The target is a VapC family toxin from a type II toxin-antitoxin system of Trichlorobacter, possibly just one domain of it. The site spans helices, a strand and adjoining loops, and mixes hydrophobic side chains with acidic ones.

Target sequence: MIVVLDASAAVGVTLMQPQAKPLISHLETASLVLTPDLFVSEVCNAFWKYRKANLLDREQAEQLLAMTLELPDRIESAADCYQEAFALAVRHQHPFYDTLYLVLARRHAATLLTIDKRLVALANSLEIQVAM

Our starting binder, a 124-residue nanobody: QVQLQESGGGLVQAGGSLKLSCTASGLTSSINAMGWFRQIARKKREFVASISLVLGITNYLDSVKGRFIISRDDAKNTLYLQMNSLKPEDTAVYYCAASKRLLRTRRPERYDYWGQGTQVTVSS

In silico complex, binder last:
Amino acid sequence: MIVVLDASAAVGVTLMQPQAKPLISHLETASLVLTPDLFVSEVCNAFWKYRKANLLDREQAEQLLAMTLELPDRIESAADCYQEAFALAVRHQHPFYDTLYLVLARRHAATLLTIDKRLVALANSLEIQVAM
Amino acid sequence: QVQLQESGGGLVQAGGSLKLSCTASGLTSSINAMGWFRQIARKKREFVASISLVLGITNYLDSVKGRFIISRDDAKNTLYLQMNSLKPEDTAVYYCAASKRLLRTRRPERYDYWGQGTQVTVSS
Repeated sequence: MIVVLDASAAVGVTLMQPQAKPLISHLETASLVLTPDLFVSEVCNAFWKYRKANLLDREQAEQLLAMTLELPDRIESAADCYQEAFALAVRHQHPFYDTLYLVLARRHAATLLTIDKRLVALANSLEIQVAM
Repeated sequence: QVQLQESGGGLVQAGGSLKLSCTASGLTSSINAMGWFRQIARKKREFVASISLVLGITNYLDSVKGRFIISRDDAKNTLYLQMNSLKPEDTAVYYCAASKRLLRTRRPERYDYWGQGTQVTVSS
């Protein structure tokens, strides 16, 4: 099974958040874990926010960041899919960043792994497989 | 830059027990999972057990589940495999392995560092 991993799920798994626990089995059984290059920026920003809020010290944030960035097997370039992602974002009046994940999932017939309820709802409306 | 040294192998009668140890040294801070694999002559290395060091998730080969227990002593950087109710088919060279990966640690190609192996022989 091929999966597309979004930043919310990845950070949630690494932080052992309760809402991410159901996704661990999907990650364990996946044959290939894909994500768009936006993933790197989103994960970095998430841990920067934790550091800024004093929820993690510098060493903890750097370690968890590195662990989270090792979860995907392949990072796919937005340059390869931005036209399809933009068209989808315009058609459904949805933020472009989220549609990058959806386009990648659709192109690979993959299951999207996310804990973001908004992204789950959009994936379902587009008949893209999503695990929660 | 990570070195792994196994110990605790040997000859044991069927039904007996052994405890394997694997001590990690070097730049171990990058290691997120460890595991045990075994190899019977001329066969591919077979997954035996793994543990995620951060998440504490353990995985076992179905045929050893309930008989083998993987564990770790963080203070000693040592991985253990307690092998109980040993059978002749458990005879193999057992390898300790370490991975920078956090999950999907049943596959040998996901491991970055390997020990030299320790022989376990189970006589009937």

Numbering runs sequentially along each chain and follows no antibody scheme. All structures and effects on binding here are computed estimates, untested by experiment.

At the outset, the binder's Asn32 in CDR1 and Val54 in CDR2 rest against the target's Met67. CDR3 brings Leu102 and Leu103 to the target's Leu71, and Arg104 and Arg110 to its Asp73. Each trial mutates the baseline, the best design so far.

Would mutating Leu55 to Thr, Arg107 to Tyr and Arg110 to Tyr hurt how this binder sticks? Yes, it's predicted to hurt. In the baseline, Leu55 lies against the target's Met16, Arg107 hydrogen-bonds to its Ala30 backbone, and Arg110 forms a salt bridge with its Asp73. The variant cannot be placed reliably, but losing both hydrophobic bulk and a charge pair is a plausible cause.

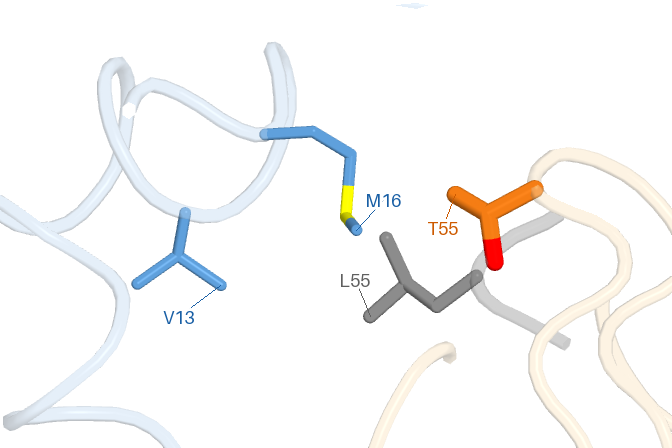
Leu55 to Thr near the target's Val13 and Met16, with the old side chain gray, the new one orange and target residues blue. Throughout, dashed lines are the polar contacts of just the one model drawn; only those that persist from model to model count as bonds in the text.

Should we consider Asn32 to Tyr, Asn59 to His and Arg101 to Lys a downgrade? No, a predicted upgrade. Where Arg101 only grazes the target, Lys101 forms a salt bridge with its Glu70. His59 keeps the hydrogen bond to the target's Glu28 and adds packing there, while Tyr32 stays on its Met67. These gains may outweigh Arg104 slipping off the target's Ala30, though no single mutation can take the credit. All three enter the baseline.

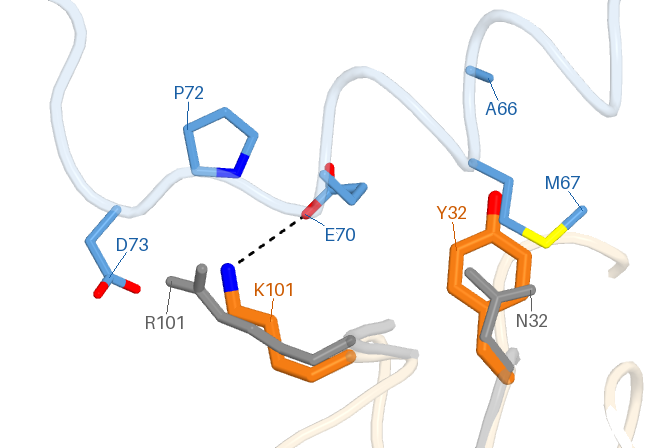
Arg101 to Lys and Asn32 to Tyr, with the target's Met67, Glu70 and Asp73.

Would Ser29 to Thr, Tyr32 to Ile, Arg104 to Tyr and Arg107 to Trp compromise the binder's hold? Yes, and severely, by prediction. Ser29 hardly reaches the target, but Arg104 lies against its Leu27, Glu28 and Val33 and pairs with its Asp73. Tyrosine cannot supply that charge, which may matter most, although no dependable pose emerges to show us.

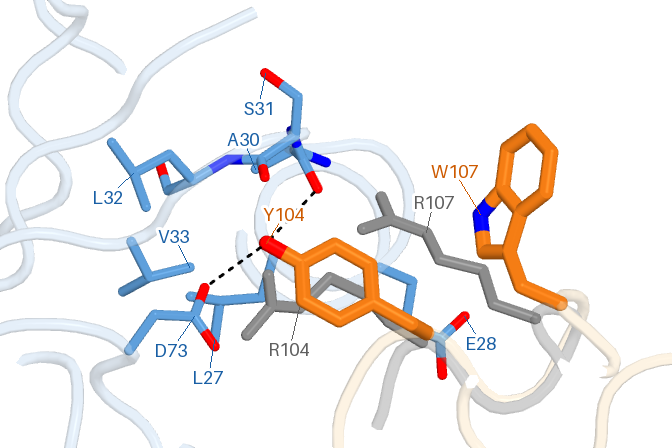
Arg104 to Tyr and Arg107 to Trp, with the target's Glu28, Ala30 and Asp73.

After Leu102 to Ile, Arg104 to Met and Arg107 to Leu, does the nanobody bind more or less avidly? Less avidly, the prediction says. Ile102 keeps the target's Met67 and Leu71 and adds its Thr14. Met104 retains the backbone hydrogen bond to the target's Glu28 but loses arginine's packing and salt bridge. Leu107 gives up the bond to the target's Ala30, and Lys101 trades its salt bridge for a hydrogen bond to the backbone of the target's Glu70. Extra packing here and elsewhere apparently cannot repay two lost charge pairs.

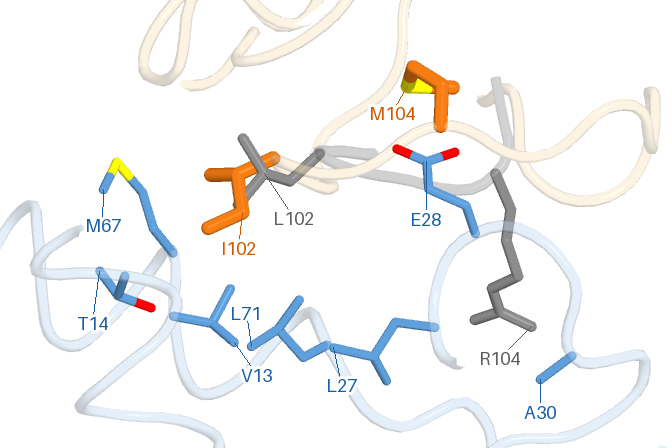
Arg104 to Met and Leu102 to Ile, with the target's Thr14, Glu28, Met67 and Leu71.

Would Val54 to Ile, Leu55 to Pro, Thr105 to Asp and Arg107 to Lys hurt binding? Yes, they're predicted to hurt badly. With no trustworthy pose, we reason from the baseline, where Val54 and Leu55 cover the target's Met67 and Met16. Proline could distort that loop, and Asp105 would put a negative charge near the target's acidic Glu28.

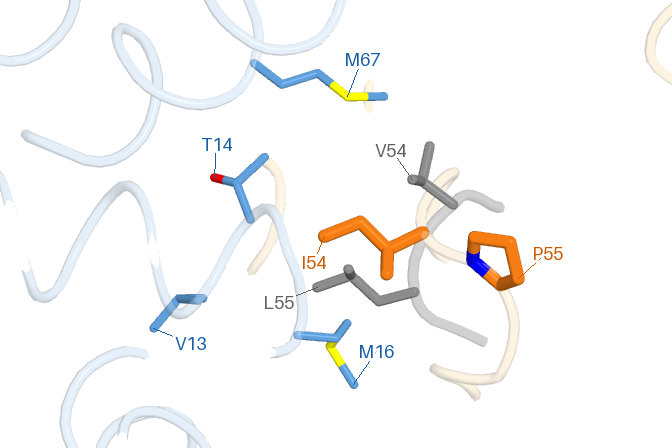
Val54 to Ile and Leu55 to Pro, with the target's Met16 and Met67.

Is the variant with Tyr32 to Phe, Leu103 to Ser and Arg104 to Ser a downgrade? Yes, a large predicted downgrade. Leu103 normally covers the target's Leu27, Glu28 and Leu71, with Arg104 alongside. The new contacts are uncertain, but two small serines would probably leave that surface bare and forfeit a salt bridge.

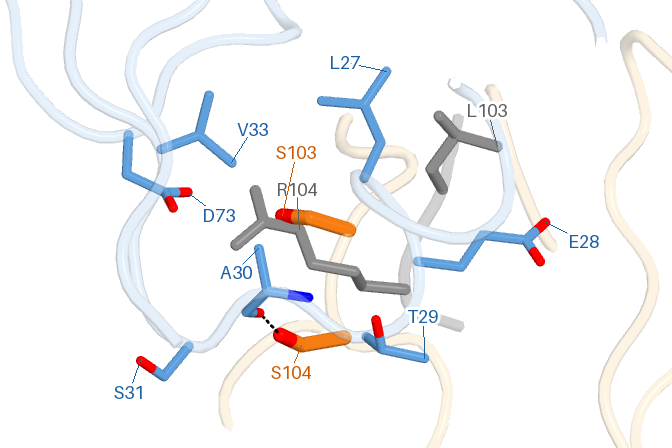
Arg104 to Ser and Leu103 to Ser, with the target's Leu27, Glu28 and Asp73.

Would Arg104 to Tyr, Arg107 to Leu and Arg110 to His loosen the hold? Yes, it is expected to loosen greatly. Both arginines that pair with the target's Asp73 disappear, and the binder finds no convincing placement. Tyrosine and a mostly neutral histidine are presumably poor substitutes beside a carboxylate.

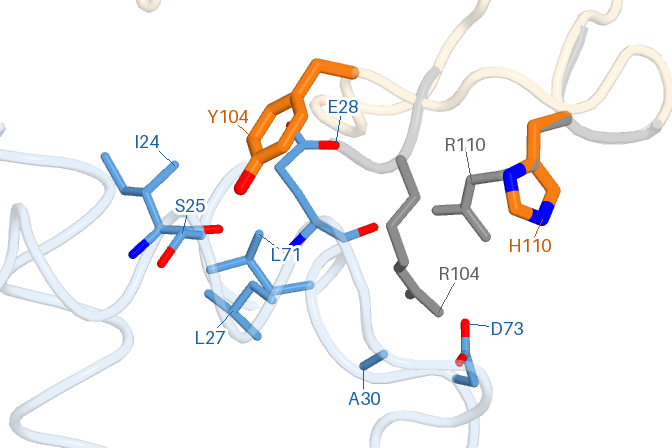
Arg104 to Tyr and Arg110 to His, laid onto the baseline's pose near the target's Glu28 and Asp73.

With Leu102 to Phe, Arg104 to Leu and Glu109 to Ser, is binding more or less avid? Far less avid, as modeled. Glu109 has no steady target contact to lose. Leu104 cannot form a salt bridge to the target's Asp73, and Phe102 may crowd its Met67 and Leu71, but without a reliable structure we cannot separate these effects.

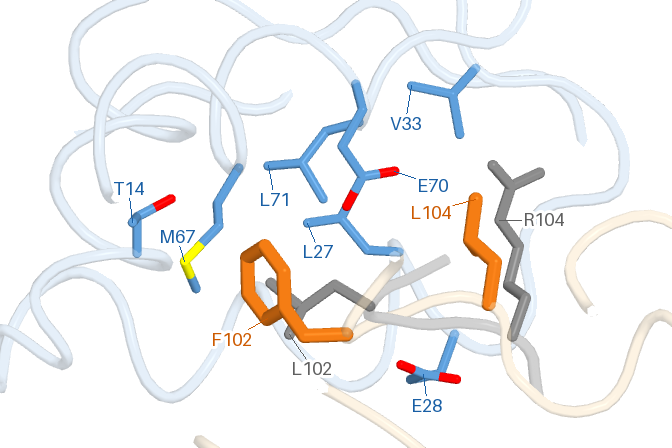
Arg104 to Leu and Leu102 to Phe, with the target's Leu27, Met67 and Leu71.

Would Tyr32 to Phe, Leu102 to Tyr, Leu103 to Lys and Arg107 to Lys hurt how the binder sticks? Yes, the predicted harm is large. Arg104 survives this trial, yet the pose is unresolved. Both leucines contact the target's Leu71 in the baseline, so a bulky phenol and a charged amine probably suit that greasy patch poorly.

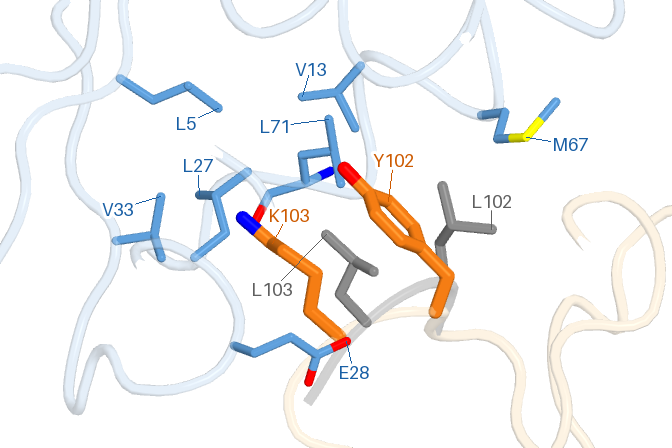
Leu103 to Lys and Leu102 to Tyr, laid onto the baseline's pose near the target's Leu27, Met67 and Leu71.

Should Leu55 to Tyr, Leu103 to Lys and Arg104 to Thr count as a downgrade? Yes, a steep one in the prediction. No clear pose forms. Lysine would again bring charge to the target's Leu27 and Leu71, threonine lacks arginine's reach and charge for its Asp73, and tyrosine may fit awkwardly against its Met16.

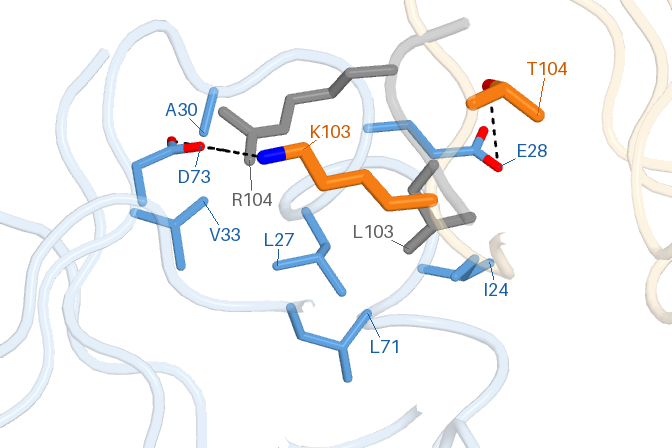
Arg104 to Thr and Leu103 to Lys, with the target's Leu27, Leu71 and Asp73.

Would Tyr32 to Asp, Leu102 to Lys and Arg110 to Tyr compromise the hold? Yes, the computed hold is far weaker. Two side chains resting on the target's Met67 become charged, and a salt bridge to its Asp73 loses its arginine. The new arrangement is unknown, but burying charges against methionine is likely to be costly.

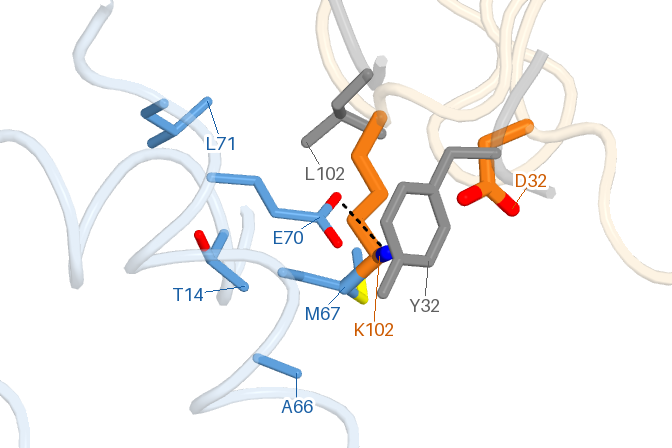
Leu102 to Lys and Tyr32 to Asp, with the target's Met67, Glu70 and Leu71.

After Tyr32 to Phe, Leu102 to Pro, Leu103 to Phe and Arg107 to Glu, does the nanobody bind more or less avidly? More avidly, it seems from the prediction. Phe32 adds the target's Ala66, Pro102 keeps its Met67 and Leu71, and Phe103 extends to its Val13 and Ile24. Glu107 has no steady contact, so the bond to the target's Ala30 looks dispensable, and His59 and Arg104 shed some packing. Wider hydrophobic coverage, or a loop stiffened by proline, may explain the net gain. All four mutations join the baseline.

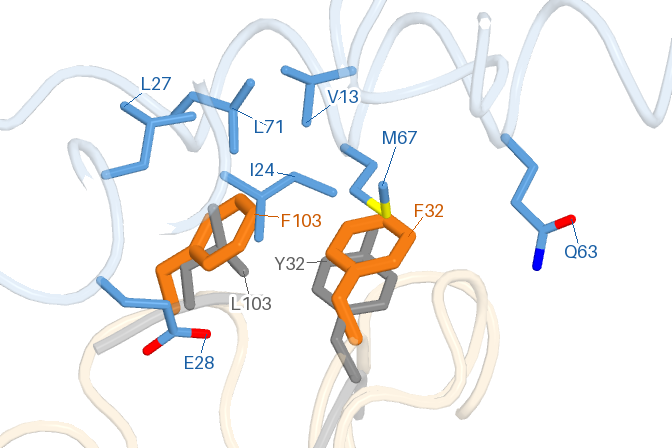
Leu103 to Phe and Tyr32 to Phe, with the target's Val13, Ile24, Leu27 and Met67.

Would Phe32 to Tyr, Val54 to Ile and Phe103 to Leu hurt binding? No, they're predicted to help, actually. The two reversions surrender their extra contacts, but Ile54 reaches beyond the target's Met67 to its Gln63 and Leu64. Pro102 also gains the target's Glu70, and Arg104 regains its Leu27, while Lys101 loses two hydrogen bonds to the target's backbone. Isoleucine's extra carbon may fill space that valine leaves open, suggesting that its companions caused the loss in the fifth trial. All three mutations carry forward.

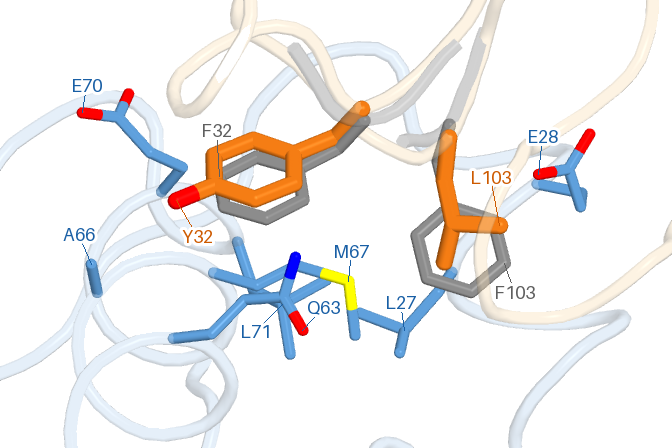
Phe103 to Leu and Phe32 to Tyr, with the target's Leu27, Ala66, Met67 and Leu71.

Do Tyr32 to Val, Ile54 to Met, Leu55 to Val and His59 to Asp amount to a downgrade? Yes, a large one by prediction. Three side chains around the target's Met67 change shape at once, and Asp59 would face its like-charged Glu28. Poorer packing and repulsion are both plausible, though the pose is too uncertain to confirm either.

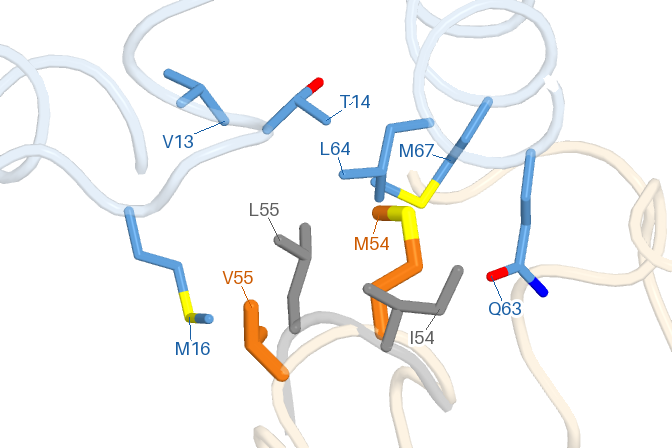
Ile54 to Met and Leu55 to Val, laid onto the baseline's pose near the target's Met16, Leu64 and Met67.

Would Ile57 to Arg, His59 to Arg and Lys100 to Tyr weaken the hold? Yes, it is predicted to weaken sharply. Lys100 only brushes the target's Glu70, whereas Ile57 sits on its Ile24 and His59 bonds to its Glu28. Arginine might seem attractive near glutamate, but two long cations could crowd this edge, one replacing a hydrophobic contact. We have no settled pose to check that against.

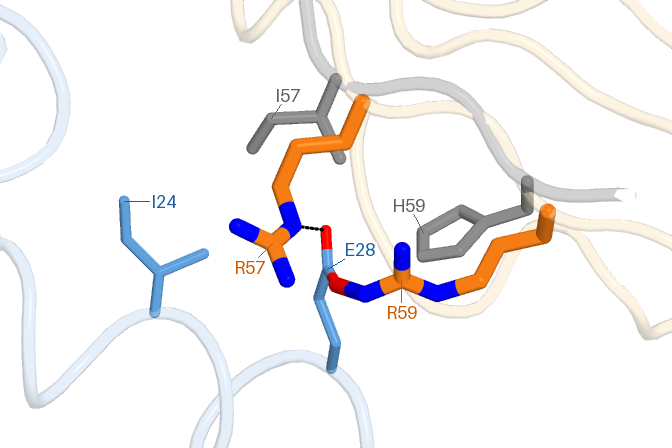
Ile57 to Arg and His59 to Arg, with the target's Ile24 and Glu28.

The best design is therefore the baseline from the thirteenth trial, predicted to be far better than the start. It differs by Tyr32, Ile54, His59, Lys101, Pro102 and Glu107.

Final sequence: QVQLQESGGGLVQAGGSLKLSCTASGLTSSIYAMGWFRQIARKKREFVASISLILGITHYLDSVKGRFIISRDDAKNTLYLQMNSLKPEDTAVYYCAASKKPLRTREPERYDYWGQGTQVTVSS

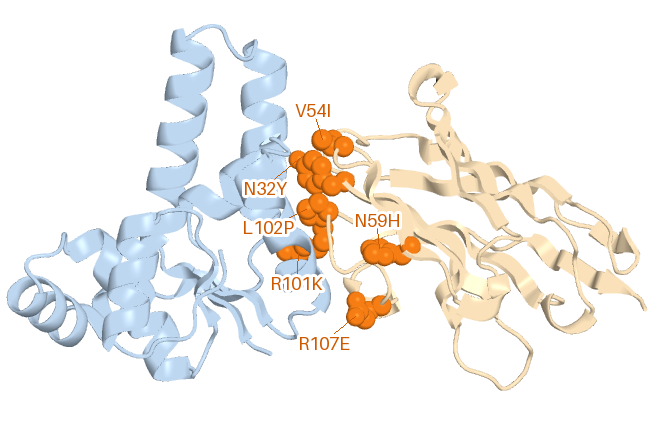
The final complex, with the target pale blue, the binder pale orange and side chains that differ from the start as orange spheres.

So what does this target want? The predictions favor uncharged packing around its Met67 and Leu71, supplied by an aromatic ring at binder position 32, isoleucine at 54, proline at 102, and leucine or phenylalanine at 103. The binder's Leu55 and Ile57 extend that cover to the target's Met16 and Ile24. They also favor partners for the target's acids: binder His59 for Glu28, Lys101 for Glu70, and Arg104 and Arg110 for Asp73. Binder position 107 can do without its arginine.

They disfavor charged or small polar residues at the packing positions, acids facing the target's Glu28, and replacing the binder's Leu55, Arg104 or Arg110. Since every trial combines mutations, these preferences are inferred from patterns across trials.